Edits to a nanobody against a bacteriophage protein

A phenylalanine projecting from a helix is the most distinctive residue of this site, on a bacteriophage protein from Enterobacteriaceae. Around it lie aliphatic side chains, histidines and several glutamates, on a largely helical surface bordered by loops.

The target sequence: MRETTSQQDNYEGICLEPDSFAVNVYHLLHATQVLHMSSNHETKTLGSEILSFACEYTKAAAEKELAQ

The starting nanobody: EVQLVESGGGLVQPGGSLRLSCAASGVTGSPILMGWFRQAPGKGREFVATHSNLGGRGRTNYADSVKGRFTISRDNAGNSVYLQMNSLRAEDTAVYYCLFLILPTSPSSNGGLYWGQGTQVTVSS

Numbering runs sequentially along each chain and follows no antibody convention. All structures and outcomes described here were computed, and none was measured in a laboratory.

In the starting design, the first lead, the binder's I32 (CDR1) and L54 (CDR2) lay against that phenylalanine, the target's F53. The framework met the target's E42, T43 and L46, while CDR3 reached from its I14 to its V34.

The first candidate, S30N/L113S, was predicted to impair binding. The binder's S30 in CDR1 had only grazed the target's I14, whereas L113 in CDR3 had rested on the target's A31 and V34. No reliable pose emerged for the variant. A small hydroxyl plausibly covered that nonpolar patch poorly, though the two edits were not tested separately.

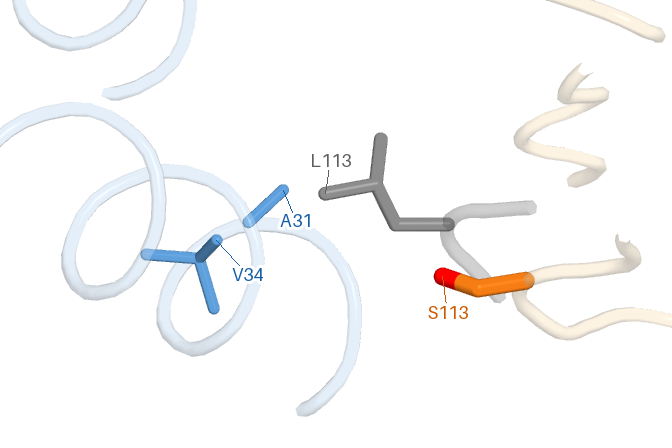
L113S near the target's A31 and V34, with the old side chain gray, the new one orange and target residues blue. These views use one predicted model apiece and draw its polar contacts as dashes; the description keeps to bonds found in a majority of the models.

T105D, in CDR3, left predicted affinity essentially unchanged. Threonine had brushed the target's G13 and C15, and aspartate brushed C15 and S20. So peripheral a position apparently had room for a charge but no use for it.

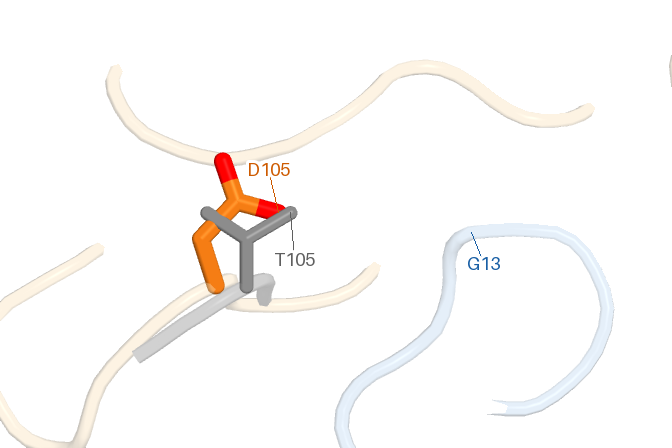
T105D beside the target's G13.

With G112E, also in CDR3, predicted binding was weaker. The glycine had been in faint contact with the target's H27, and the variant could not be placed with confidence. A side chain may have crowded the helix or restricted the loop's backbone.

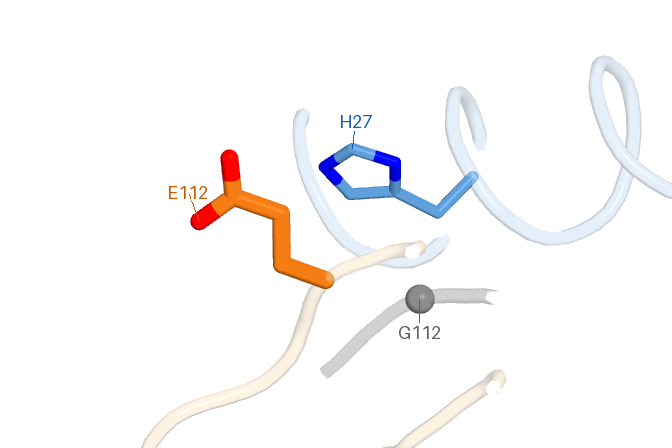
G112E beside the target's H27.

Predicted affinity fell sharply with the CDR3 pair L101S/G111Y. The binder's L101 had bridged the target's A31 and I50, and G111 had skimmed the target's H27. No dependable pose remained. Lost hydrophobic cover or the bulk of the new ring could each have been responsible.

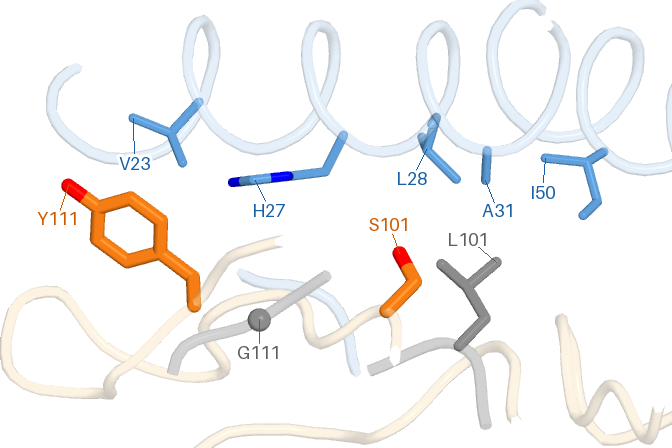
L101S/G111Y with the target's V23, H27, L28, A31 and I50.

L103R was predicted to destabilize the complex severely. This CDR3 leucine had nestled against the target's I14 and L28, and the arginine variant found no convincing pose. Burying a charge among aliphatic side chains is costly, which probably explains the result.

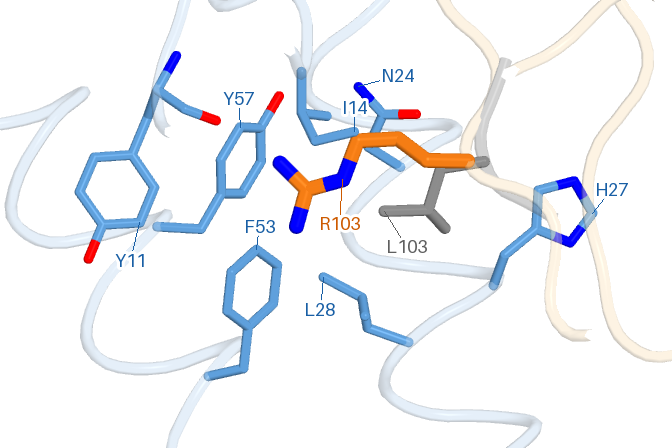
L103R laid onto the earlier design's pose, among the target's Y11, I14, N24, H27, L28, F53 and Y57.

For T50I/L101Y, predicted binding was weaker. The binder's T50 in CDR2 had lain on the target's L46, and L101 on the target's A31 and I50. The variant's placement was uncertain. Tyrosine may have been too large for the leucine's space, but the isoleucine could also have contributed.

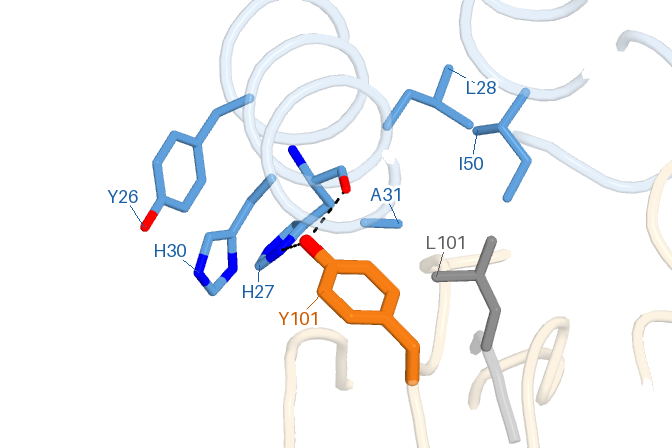
L101Y with the target's Y26, H27, L28, H30, A31 and I50.

S30I/P104K was predicted to stabilize the complex greatly and became the current lead. The binder's I30 touched the target's I14 as lightly as serine had. In CDR3, P104 had sat on the target's V23 and H27. K104 instead lay along S20 and V23, and its backbone formed hydrogen bonds with the target's N24 and the backbone of C15. Unlike proline, lysine has a backbone NH to donate, which suggests an explanation, although neither edit was isolated.

Elsewhere, the binder's P107 settled on the target's C15 and E17, and its K67 formed a salt bridge with the target's E42. The binder's L33, F37 and L113 lost contact with the target's I50, T43 and V34, respectively.

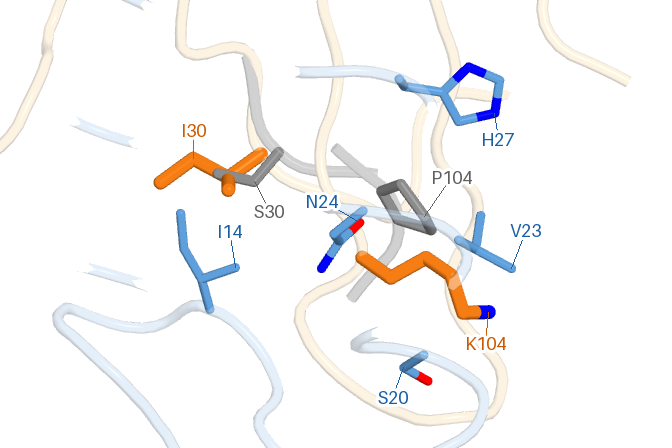
S30I/P104K with the target's I14, S20, V23, N24 and H27.

Against this new lead, L54I/L113Y lowered predicted affinity. The binder's I54 kept the target's I50 and F53 but no longer reached E49. Y113 stayed on the target's A31 and added a hydrogen bond to its backbone, while the binder's L101 lost the target's H27. The extra bond apparently did not offset the poorer packing.

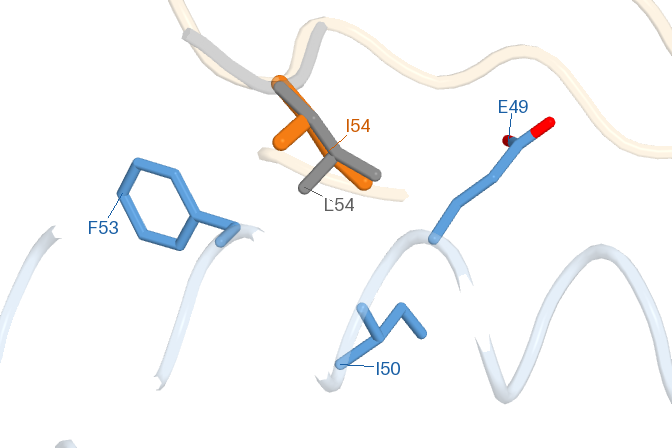
L54I with the target's E49, I50 and F53.

S108N made no appreciable difference to predicted binding. Neither residue at this CDR3 position held a lasting contact with the target, so one small polar group seemed as suitable as another.

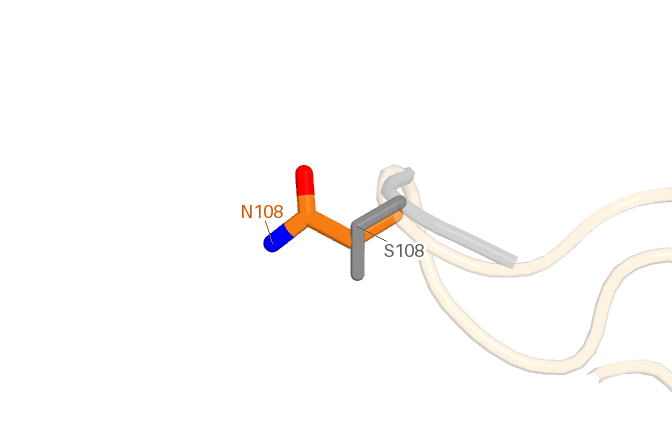
S108N, with no target residue close enough to be drawn.

L101E/G112K was predicted to impair binding badly. The binder's L101 had packed against the target's H27 and A31. Glutamate left A31 to lie against H27 and H30, hydrogen bonding with both, while K112 only grazed H27. The pose shifted: the binder's N61 met the target's T43, its L33 and T50 lost the target's L46, and its D64 moved away from the like-charged E42 of the target. The polar gains seemed a poor exchange for hydrophobic packing, though either edit could have driven the shift.

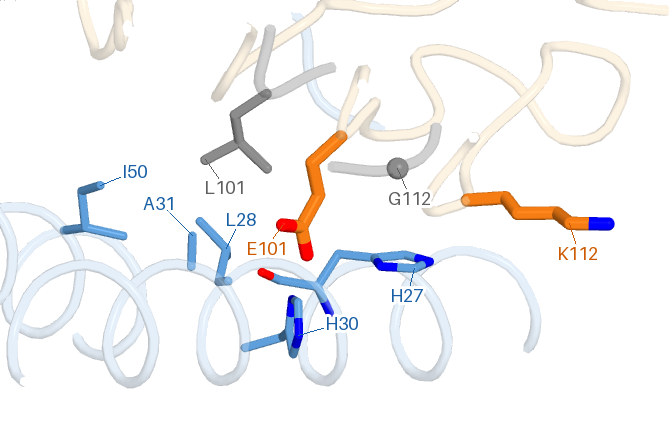
L101E/G112K with the target's H27, L28, H30, A31 and I50.

Predicted affinity held about level with G55T in CDR2. Glycine had marginal contact with the target's E12 and F53, and threonine had none that persisted. Those light touches evidently mattered little.

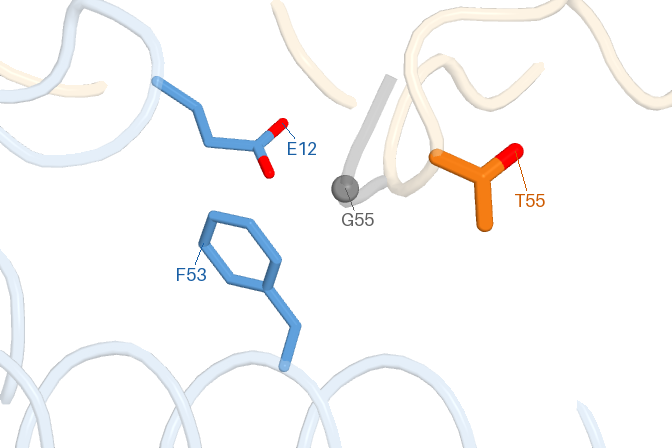
G55T near the target's E12 and F53.

With S52T, in CDR2, predicted affinity rose, and this candidate became the current lead. Serine had made no stable contact, and threonine just reached the target's L46. The binder's L33 regained the target's I50, and the backbone of its F47 recovered a hydrogen bond to the target's T43. Meanwhile the binder's T50 left the target's L46, and the K67 salt bridge disappeared. The added methyl may have helped by reseating its neighbors, since its own contact was slight.

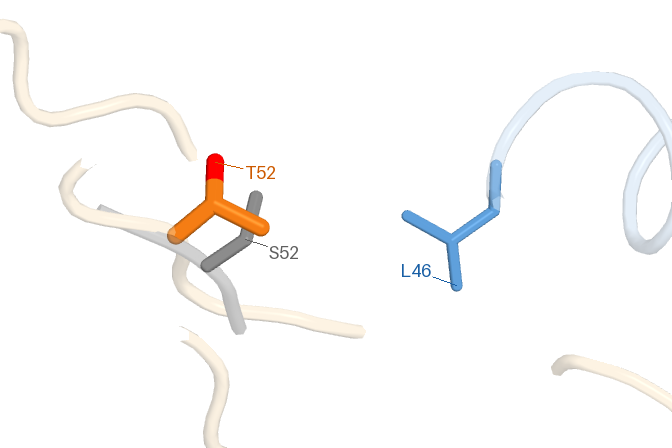
S52T beside the target's L46.

L33V/L101V was predicted to destabilize the complex. In CDR1, the binder's V33 retained the target's I50 but lost L46. V101 held none of the leucine's contacts with the target's H27, A31 and I50, and the binder's I32 came off the target's F53. Valine preserved the nonpolar character but seemingly lacked the reach.

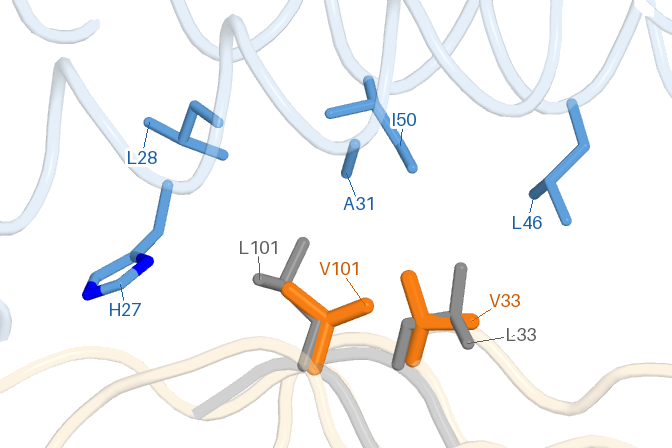
L33V/L101V with the target's H27, L28, A31, L46 and I50.

G112S gave weaker predicted binding. Serine pressed against the target's H27, which glycine had merely skimmed, but the binder's L101 lost the target's A31. Together with the glutamate result, this suggested that even a small side chain disturbs the seating of CDR3.

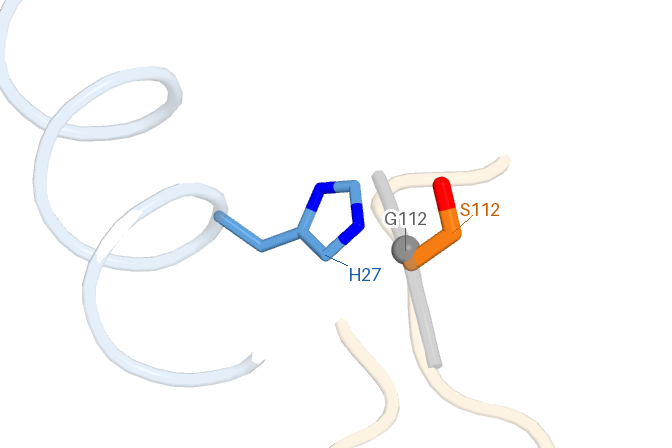
G112S beside the target's H27.

Predicted affinity fell with R57G/L113V. Position 57 in CDR2 had no persistent contact either way, while V113 gave up the target's A31 and only brushed H27. The binder's I30, T50 and L103 gained the target's G13, L46 and F53, respectively. However, the binder's F37 lost the target's L35, and the backbone hydrogen bonds from F47 and D64 to the target's T43 and E42 broke. The shorter valine may have unsettled the framework side, though an indirect effect of the glycine could not be excluded.

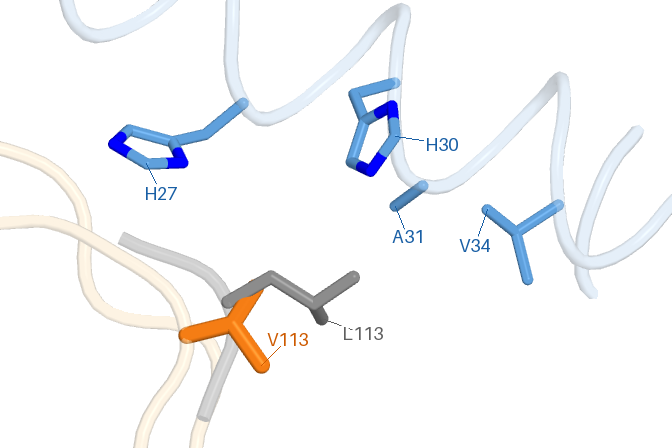
L113V with the target's H27, H30, A31 and V34.

R59G/L103I was predicted to weaken binding greatly. The binder's R59 in CDR2 had formed a salt bridge with the target's E49, which glycine could not replace, and the binder's L54 also lost the target's I50. I103 kept the leucine's contacts with the target's I14, N24 and L28. The contacts pointed toward the missing arginine, but isoleucine's different shape might also have counted.

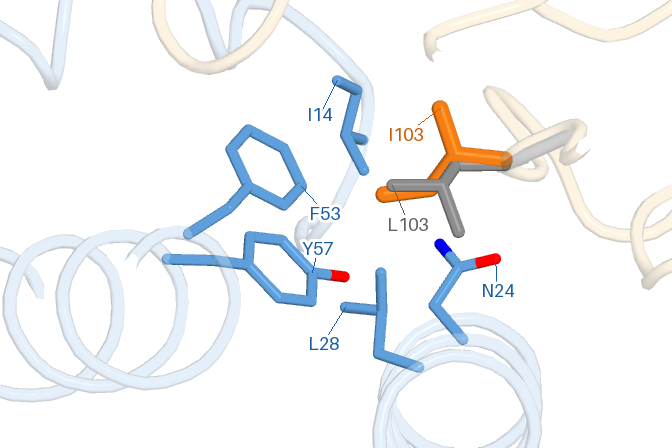
L103I with the target's I14, N24, L28, F53 and Y57.

The best design overall carried S30I, S52T and P104K. Its interface was modelled with confidence, and its predicted binding was far stronger than that of the start.

Its sequence: EVQLVESGGGLVQPGGSLRLSCAASGVTGIPILMGWFRQAPGKGREFVATHTNLGGRGRTNYADSVKGRFTISRDNAGNSVYLQMNSLRAEDTAVYYCLFLILKTSPSSNGGLYWGQGTQVTVSS

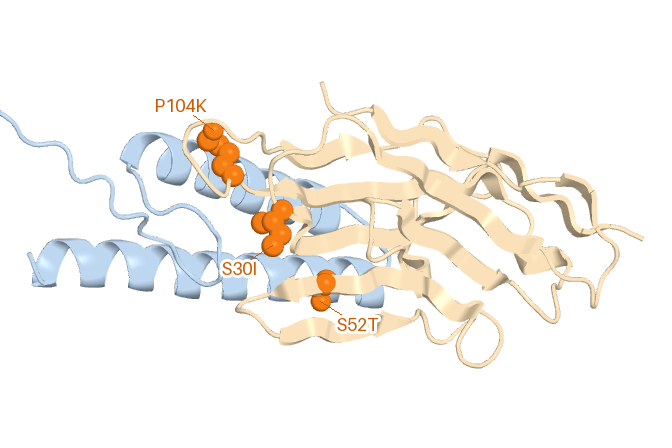
The final complex, with the target pale blue, the binder pale orange and side chains that differ from the start as orange spheres.

The predictions favored a binder that covers the target's nonpolar helical surface with well-fitted leucines: L101 on H27, A31 and I50, L103 on I14, N24 and L28, and L113 on A31. The binder's L33 and L54 extended that cover over the target's L46, I50 and F53, aided by I32 and the framework's F47. Every candidate that replaced one of these leucines fared worse, although only L103R did so as a single edit.

Around this core, the predictions favored threonine at binder position 52, arginine at 59 facing the target's E49, and lysine at 104, whose backbone bonded to the target's C15 and N24 and which arrived together with I30. Binder positions 55, 105 and 108 tolerated the substitutions tried. The changes to avoid, by the same predictions, were charged, polar, shorter or bulkier residues in place of the core leucines, and a side chain at the binder's G112, close against the target's H27.